# Mutating a minibinder against a Chloroflexota ester cyclase

The target is an ester cyclase from Chloroflexota.

Target sequence: MSTEQNKSIVQRWVEGGWNQGNLALVDELFAADYMIHDPQAPGFPGGQAAFKQFVTNLRTPFPDIHVTIEDMAAEGDKVAWRWRITGTHTGDLMGIPPTGKPINMTGIVVSHFVDGTWAEDYVNWDTLGMLQQIGAIPVPGQAGA

Starting binder sequence: RRRRRRRRRRRRERRRNKKLKRRGAKLFRKILSHIDPDDMDSPRSQKLIELAIKIVWAWMTGDNVEEKEKVLEKAAEQYEEVLAEQ

Predicted structure:
């Protein structure tokens, strides 16, 4: 598969999957043994079902989640892309009732493809920033009070 | 028969996951309640923040039930250790 085809797959997943909630795209675009590598979550079990659950778990507290691709570069079987996630905390998050507060976070992921199938991701997700933006964790340096 | 076993196993796992979610949410909120907004830089507060992030991440990633239980149990132990250091 070409680098352009791999980039197109990323764009298609972001729009159809993250932004529109079409989880059937996971079955079409992702490997059966798909894997996320994040230092904060060394125990991701892998597979399409686990990934669908991850997407659902993020869309539940932020039903209006929107992912924007800010930059994208591809070489060989890899696509590195910079993303921005926006949303509003209008659903339940781990028992935290909706706060109505917005989130706006950025990150980078390196996606690995095998013959046009999305096989794994290397990502660092800003969980602390999310929790601070909705007010669940205080922001450091606000000690002026 | 294979379909029936598969359906029963999936139902049992869903119930176990629901119970685990409730236990995780309870611990998560307890951890958050002990984070002092006036003392965010302390080792105590930083450890509590770390534990909260581990719990959220375990839920967000869709980890299997056994791994989630391990994360939650370890977080609970470390939370009690933090409280005991006061």
């Amino acid at each position: 598969m070409s680098t352009e085809q791999n980039k197109s797959i990323v764009q298609r997943w972001v729009e159809g999957g993250w932004n529109q909630g079409n989880l059937a795209l996971v079955d079409e675009l992702f490997a059966a043994d798909y894997m996320i590598h994040d230092p904060q979550a060394p125990g991701f079990p892998g597979g399409q079902a686990a990934f669908k659950q991850f997407v659902t778990n993020l869309r539940t507290p932020f039903p209006d989640i929107h992912v924007t691709i800010e930059d994208m570069a591809a070489e060989g079987d890899k696509v590195a892309w910079r993303w921005r996630i926006t949303g509003t905390h209008t659903g339940d998050l781990m028992g935290i009732p909706p706060t109505g507060k917005p989130i706006n976070m950025t990150g980078i992921v390196v996606s690995h493809f095998v013959d046009g199938t999305w096989a794994e991701d290397y990502v660092n997700w800003d969980t602390l920033g999310m929790l601070q933006q909705i007010g669940a964790i205080p922001v450091p340096g606000q000690a002026g009070a | 028969r294979r379909r029936r076993r598969r359906r029963r196993r999936r139902r049992r796992e869903r119930r176990r996951n629901k119970k685990l979610k409730r236990r995780g949410a309870k611990l998560f909120r307890k951890i958050l309640s002990h984070i002092d907004p006036d003392d965010m830089d302390s080792p105590r507060s930083q450890k509590l923040i770390e534990l909260a992030i581990k719990i959220v991440w375990a839920w967000m990633t869709g980890d299997n039930v056994e791994e989630k239980e391990k994360v939650l149990e370890k977080a609970a132990e470390q939370y009690e250790e933090v409280l005991a250091e006061q």

All structures and binding outcomes here are computed predictions rather than measurements.

## 1. Ile35Val

Modelling Ile35Val suggests poorer binding to the target. In the starting design, which is the first template, this loop residue rests against target Ile137 and Pro138. Valine, one carbon smaller, keeps no steady contact and probably lacks the reach. New contacts with target Met94 elsewhere do not compensate, and the template keeps Ile35.

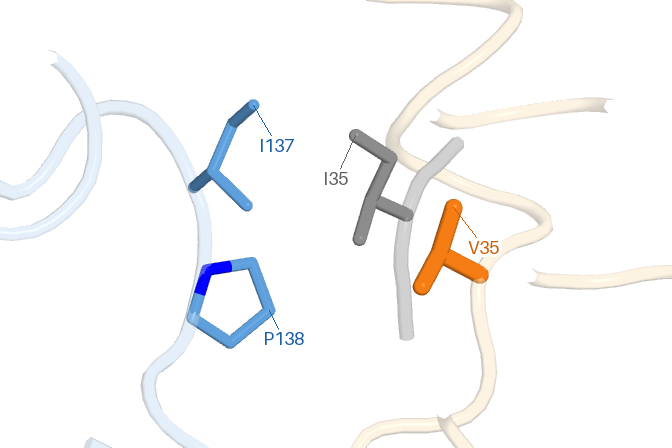
Ile35Val beside target Ile137 and Pro138, with the old side chain in gray, the new one in orange and target residues in blue. Dashes in these pictures mark polar contacts in a single prediction; some don't hold up in repeat predictions, and the text doesn't count them.

## 2. Ile35Leu

Built into the template, Ile35Leu is predicted to preserve binding. Leucine meets target Ile137 and Pro138 as isoleucine does, which suggests that nonpolar bulk matters more here than where the side chain branches. With no gain, the template stays as it is.

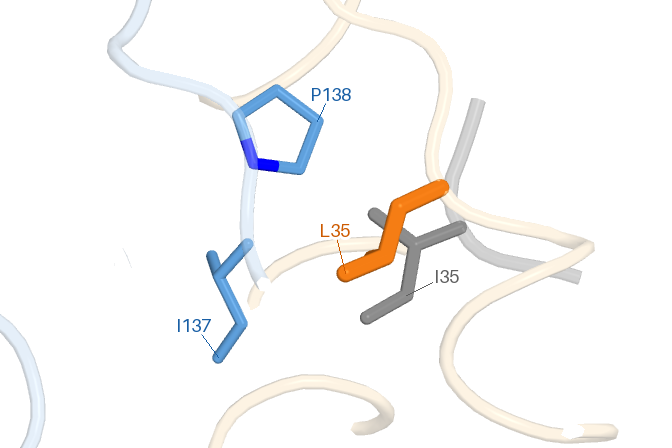
Ile35Leu beside target Ile137 and Pro138.

## 3. Phe28Tyr

Phe28Tyr is expected to leave the binder holding the target less tightly. Phe28, on the binder's first helix, lies against target Met94, Ile96 and Leu131, whereas tyrosine retains only Ile96. The added hydroxyl probably suits this greasy patch poorly, since burying a polar group without a partner is costly. The mutation is dropped.

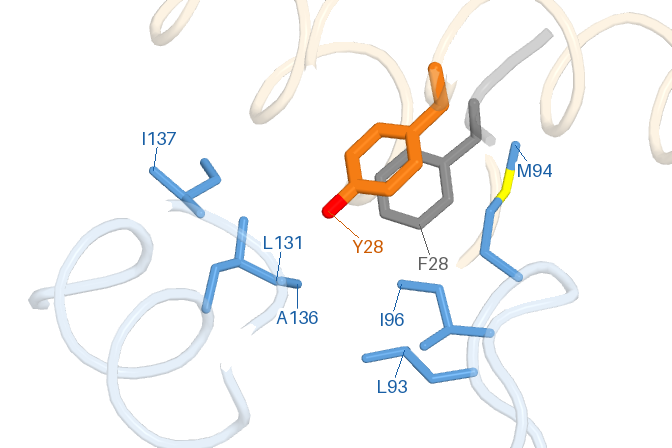
Phe28Tyr among target residues including Met94, Ile96 and Leu131.

## 4. Thr61Gly

In this binder, Thr61Gly makes little difference to predicted binding. Thr61, at the end of the second helix, contacts target Phe44. Glycine only grazes that residue and target Pro45, Ala50 and Phe54, so the threonine side chain appears to contribute little. The template is unchanged.

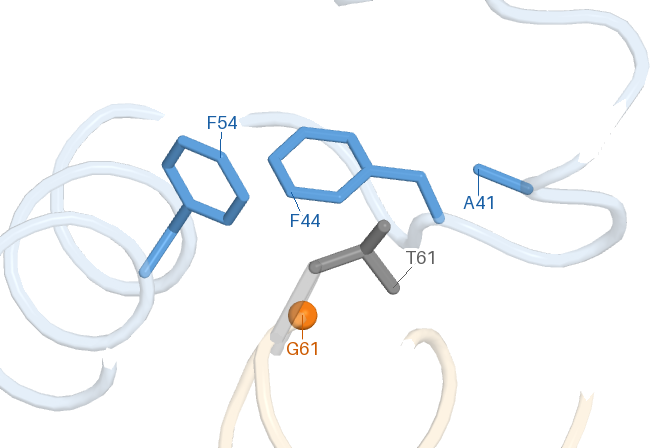
Thr61Gly near target Ala41, Phe44 and Phe54.

## 5. Trp57Arg

The computed verdict on Trp57Arg is beneficial. On the second helix, tryptophan lies against target Asp38, Gln40, Ala41, Phe54 and Trp125. Arginine gives up Phe54 but keeps the others, forming a salt bridge with Asp38 and adding a hydrogen bond to target Thr127.

Its long stem and charged tip plausibly suit a site that is partly nonpolar and partly acidic. Nearby, binder Met60 trades its packing against target Phe54 and Asn57 for Leu93 and Met130. This candidate becomes the template.

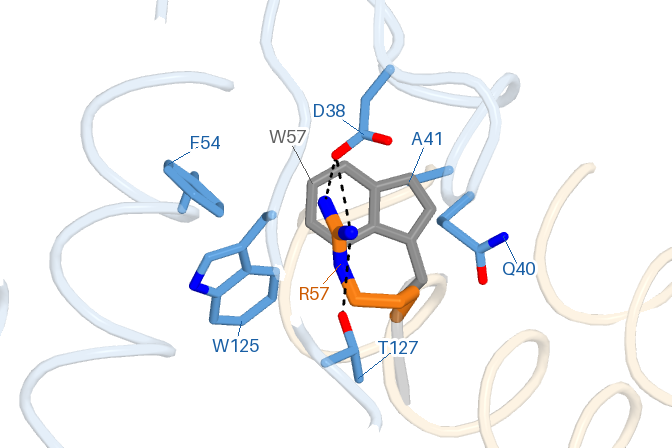
Trp57Arg with target Asp38, Gln40, Ala41, Phe54, Trp125 and Thr127.

## 6. Phe28Tyr

With Phe28Tyr, now alongside binder Arg57, predicted binding deteriorates relative to the template. Tyrosine again keeps target Ile96 and loses Met94. A new salt bridge between binder Lys21 and target Asp92 does not rescue the candidate. The same result on both templates strengthens the inference that the hydroxyl is unwelcome, and Phe28 stays.

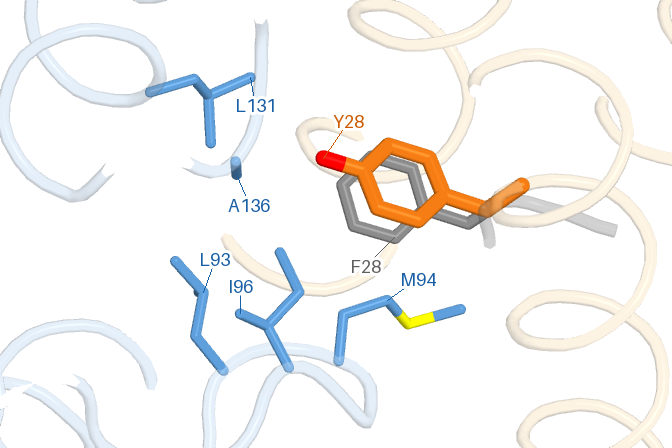
Phe28Tyr with target Leu93, Met94, Ile96, Leu131 and Ala136.

## 7. Thr61Gly

Modelling Thr61Gly on the Arg57 template suggests essentially unchanged binding. Threonine here touches target Ala41, Phe44 and Phe54, while glycine merely brushes the two phenylalanines. A side chain can apparently sit in the interface without supplying much of its strength. The mutation is not carried forward.

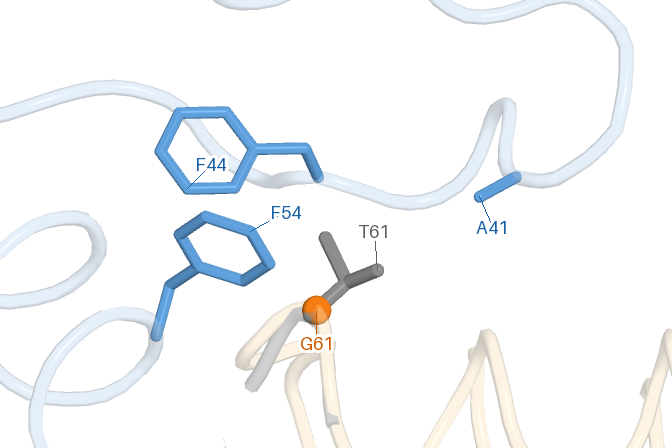
Thr61Gly beside target Ala41, Phe44 and Phe54.

## 8. Arg57Leu

Introduced into the template, Arg57Leu loosens predicted binding. Leucine still reaches target Gln40, Ala41, Trp125 and Thr127, but can form neither the salt bridge to Asp38 nor the hydrogen bond to Thr127. Because the packing at this position survives, arginine's polar tip is the likely source of its advantage, although binder Met60 and Thr61 also lose some contact. Arg57 is retained.

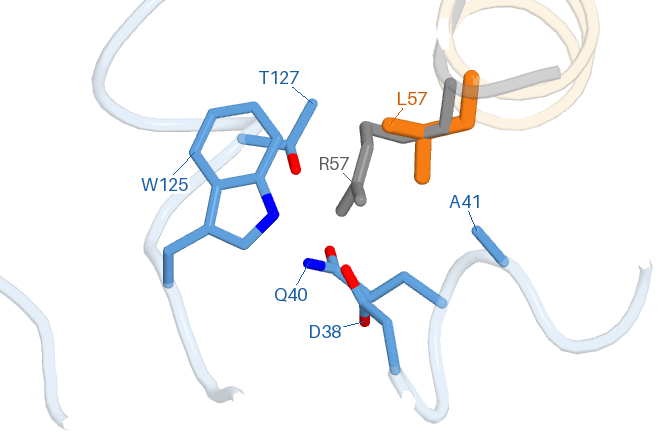
Arg57Leu with target Asp38, Gln40, Ala41, Trp125 and Thr127.

## 9. Ile53Leu

Ile53Leu is expected to leave the binder holding the target about as tightly. This second-helix position keeps target Thr127 and Leu128 and loses Gln40. Elsewhere, binder Phe28 gains target Leu131, while binder Arg57 loses its salt bridge to target Asp38. Either the gains offset the losses, or that bridge is only part of what arginine offers. The template keeps Ile53.

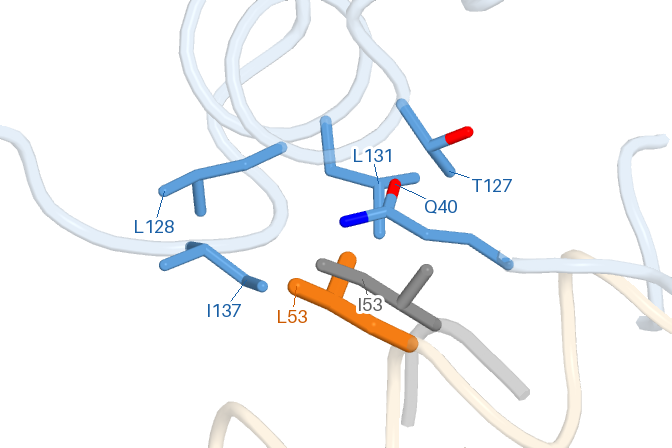
Ile53Leu among target residues including Gln40, Thr127 and Leu128.

## 10. Trp59Val

In this binder, Trp59Val reduces predicted binding. Either residue at this second-helix position touches target Met94 and makes a backbone hydrogen bond to target Asn57, so the local contacts do not explain the result. Valine may cover less surface, and a hydrogen bond from binder Arg29 to the backbone of target Gly95 disappears amid other shifts. Trp59 stays.

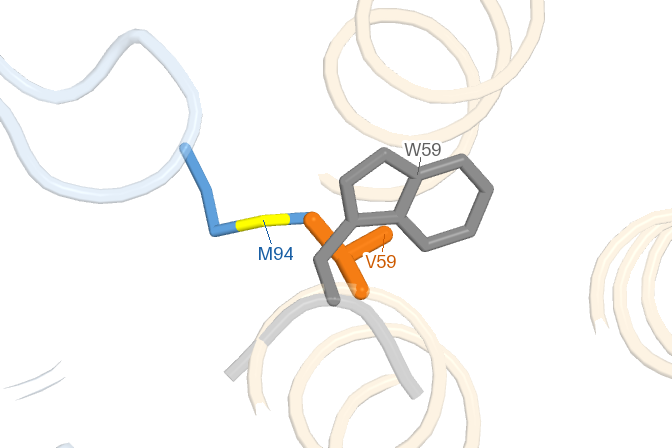
Trp59Val beside target Met94.

## 11. Leu32Phe

The computed verdict on Leu32Phe is strongly detrimental. Leu32, on the first helix, fits against target Ala136 and Ile137. Phenylalanine keeps both and adds Pro138, yet binder Phe28 loses target Met94 and binder Val56 loses target Leu93. The larger ring may disturb the fit of its neighbours, at a cost that new contacts cannot repay. The template keeps Leu32.

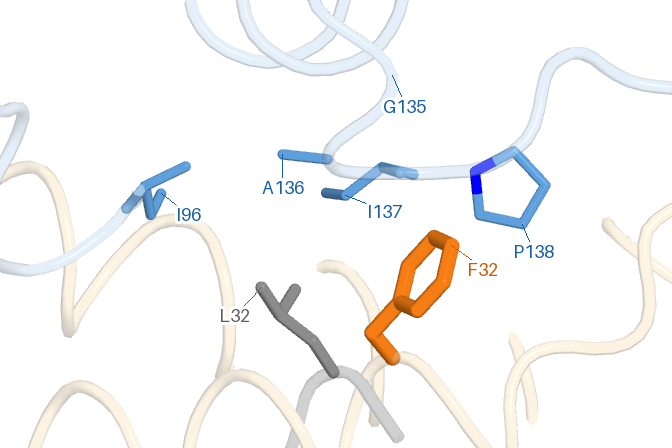
Leu32Phe with target Ile96, Gly135, Ala136, Ile137 and Pro138.

## 12. Met60Leu

With Met60Leu, predicted binding improves over the template. Near the end of the second helix, leucine preserves the backbone hydrogen bond to target Asn57 and the contacts with Leu58 and Leu93, while giving up Trp125 and Met130.

The contacts alone do not account for the gain. One possibility is that leucine, being less flexible than methionine, loses less freedom on settling into this nonpolar site. The candidate becomes the template, now carrying Trp57Arg+Met60Leu.

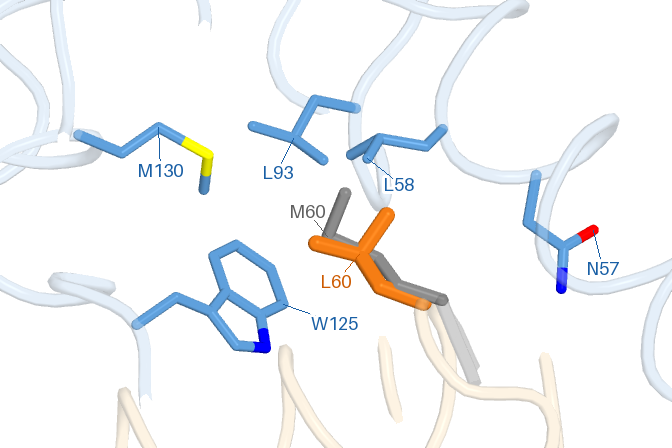
Met60Leu with target Asn57, Leu58, Leu93, Trp125 and Met130.

## 13. Glu67Lys

Modelling Glu67Lys suggests no real change in binding. This third-helix residue touches target Gly43 whether it is acidic or basic. Neither version forms a salt bridge with the target, which may be why reversing the charge matters so little. The template keeps Glu67.

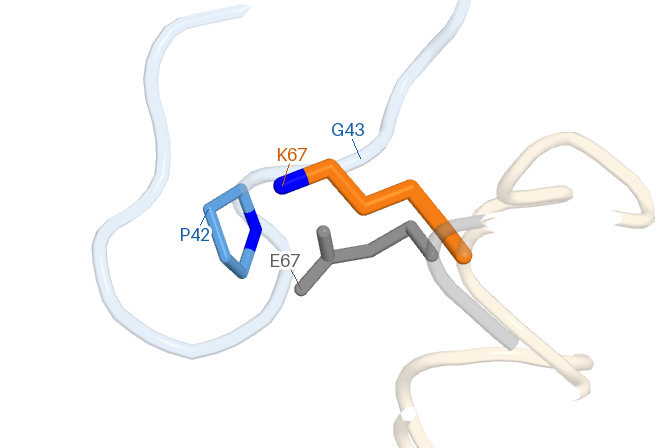
Glu67Lys near target Pro42 and Gly43.

## 14. Asn64Phe

Placed in the template, Asn64Phe is predicted to weaken binding. Asn64, in the loop after the second helix, shares a backbone-to-backbone hydrogen bond with target Gly43. Phenylalanine instead leans on target Pro45, and neighbouring binder Asp63 loses its hydrogen bond to the backbone of target Phe44. The ring seems to gain its contact by shifting the loop away from its polar partners. The mutation is dropped.

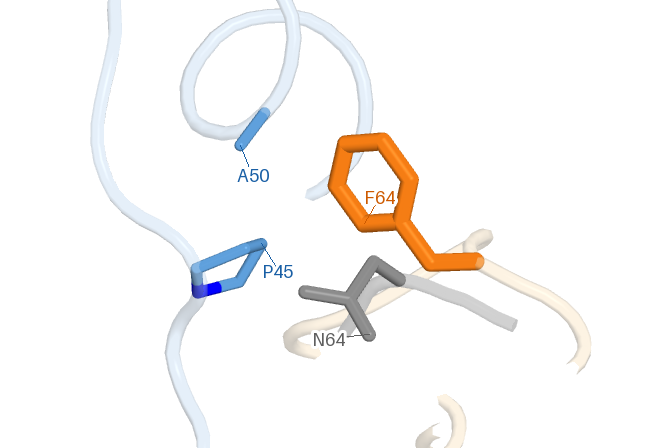
Asn64Phe near target Pro45 and Ala50, with the old binder superimposed on the new pose.

## 15. Phe28Met

Phe28Met is expected to leave binding about as tight as before. Methionine only skims target Met94 and Ile96, where phenylalanine makes fuller contact, and binder Val56 picks up target Leu131. Set beside the tyrosine candidates, this suggests that nonpolar character matters more at position 28 than an aromatic ring. Phe28 remains in the template.

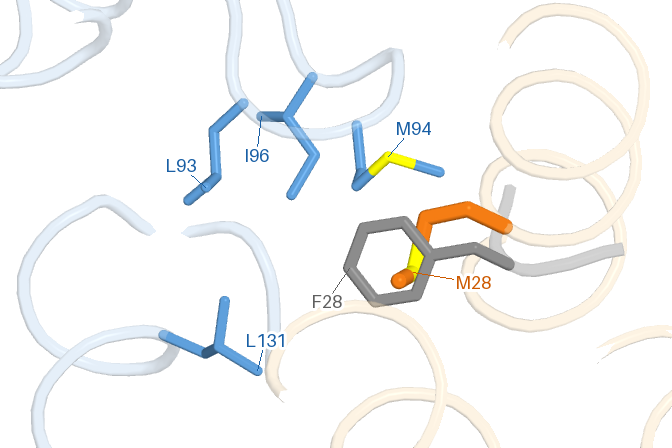
Phe28Met with target Leu93, Met94, Ile96 and Leu131.

## 16. Val56Leu

In this binder, Val56Leu lowers predicted affinity. Val56, on the second helix, sits lightly against target Leu93, Met94, Thr127 and Leu131. Leucine engages Leu93 and Leu131 more firmly, but binder Leu60 loses its own contact with Leu93. The two binder leucines, one helical turn apart, may compete for the same space. Val56 stays.

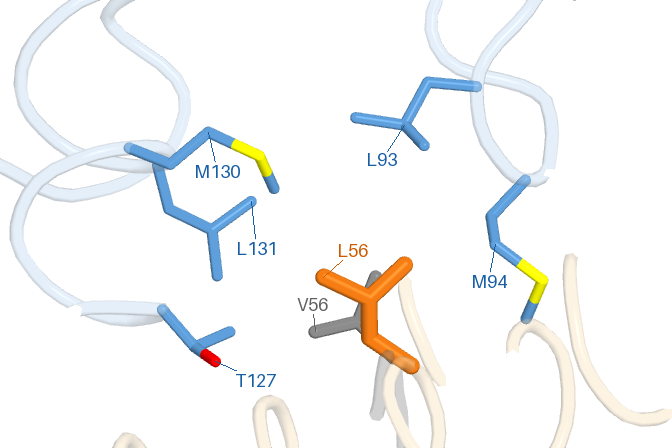
Val56Leu with target Leu93, Met94, Thr127, Met130 and Leu131.

## 17. Ile35Thr

The computed verdict on Ile35Thr is unfavorable. In this template the loop isoleucine touches target Pro138, and so does threonine, so no lost contact explains the decline. Threonine is smaller and more polar, however, and the result fits the suggestion from valine and leucine that this position needs enough nonpolar bulk. Ile35 is retained.

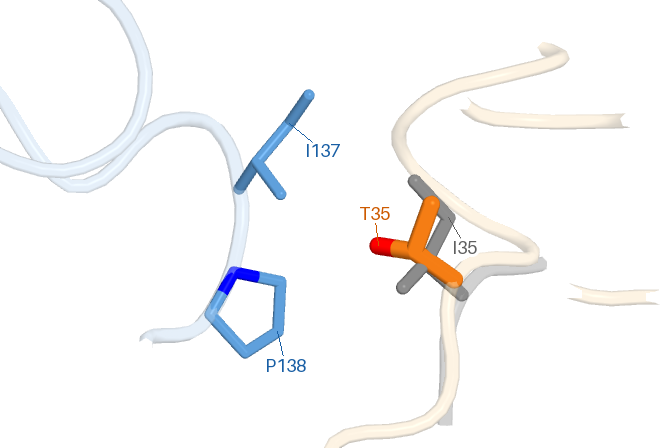
Ile35Thr beside target Ile137 and Pro138.

## 18. Asp63Tyr

With Asp63Tyr, modelled binding improves over the template. In the loop after the second helix, aspartate touches target Gly43 and hydrogen-bonds to the backbone of Phe44. Tyrosine bonds to the backbone of Gly43 instead and lies against both Gly43 and Ala41.

The ring probably helps by covering more of this target loop while the residue keeps a polar anchor. The gain comes even though binder Arg57 loses target Gln40 and binder Glu67 loses target Gly43. The mutation is kept.

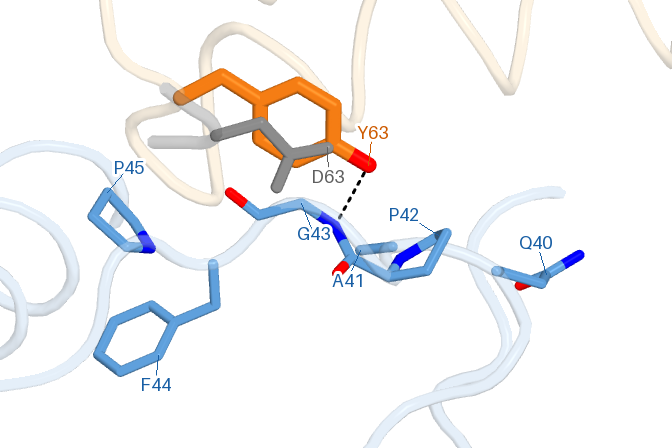
Asp63Tyr beside the target stretch from Gln40 to Pro45.

## The final design

The best design overall is candidate 18, carrying Trp57Arg+Met60Leu+Asp63Tyr. It is predicted to bind far better than the starting design, and its interface is modelled with confidence.

Final binder sequence: RRRRRRRRRRRRERRRNKKLKRRGAKLFRKILSHIDPDDMDSPRSQKLIELAIKIVRAWLTGYNVEEKEKVLEKAAEQYEEVLAEQ

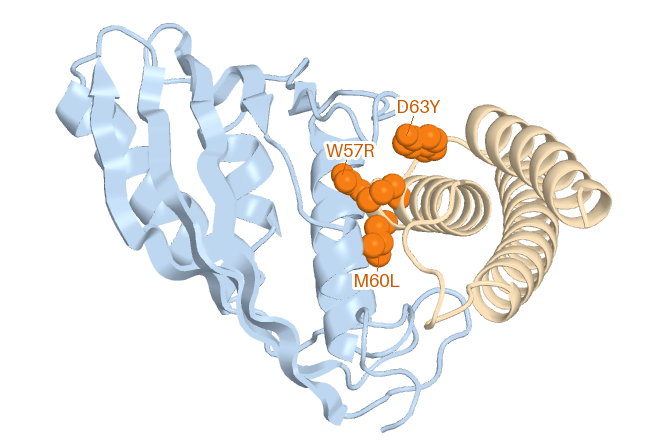
The whole final complex, with the target in pale blue, the binder in pale orange and the side chains changed by Trp57Arg+Met60Leu+Asp63Tyr as orange spheres.

## What this target wants from a binder

The predictions favor closely sized nonpolar side chains over much of the interface. Binder position 28, facing target Met94 and Ile96, accepts phenylalanine or methionine. Along target Ala136 to Pro138, the preference is for leucine at binder position 32 and isoleucine or leucine at 35. On the second helix, the favored set is isoleucine or leucine at 53, valine at 56, tryptophan at 59 and leucine at 60. Binder Pro37, Met40 and Ile49 also make contact, but their preferences are untested.

Around the target loop from Asp38 to Phe44, the predictions favor residues that combine packing with polar bonds. Binder Arg57 reaches target Asp38 and Thr127, and binder Tyr63 covers target Ala41 while bonding to the Gly43 backbone. Binder positions 61 and 67 tolerate the mutations tried.

The predictions argue against a hydroxyl on the ring at binder position 28, smaller side chains at 35 or 59, a purely nonpolar residue at 57, and phenylalanine in place of Asn64. They also disfavor extra bulk at 56 and especially at 32, where the larger residue gains contact while its neighbours lose some of theirs.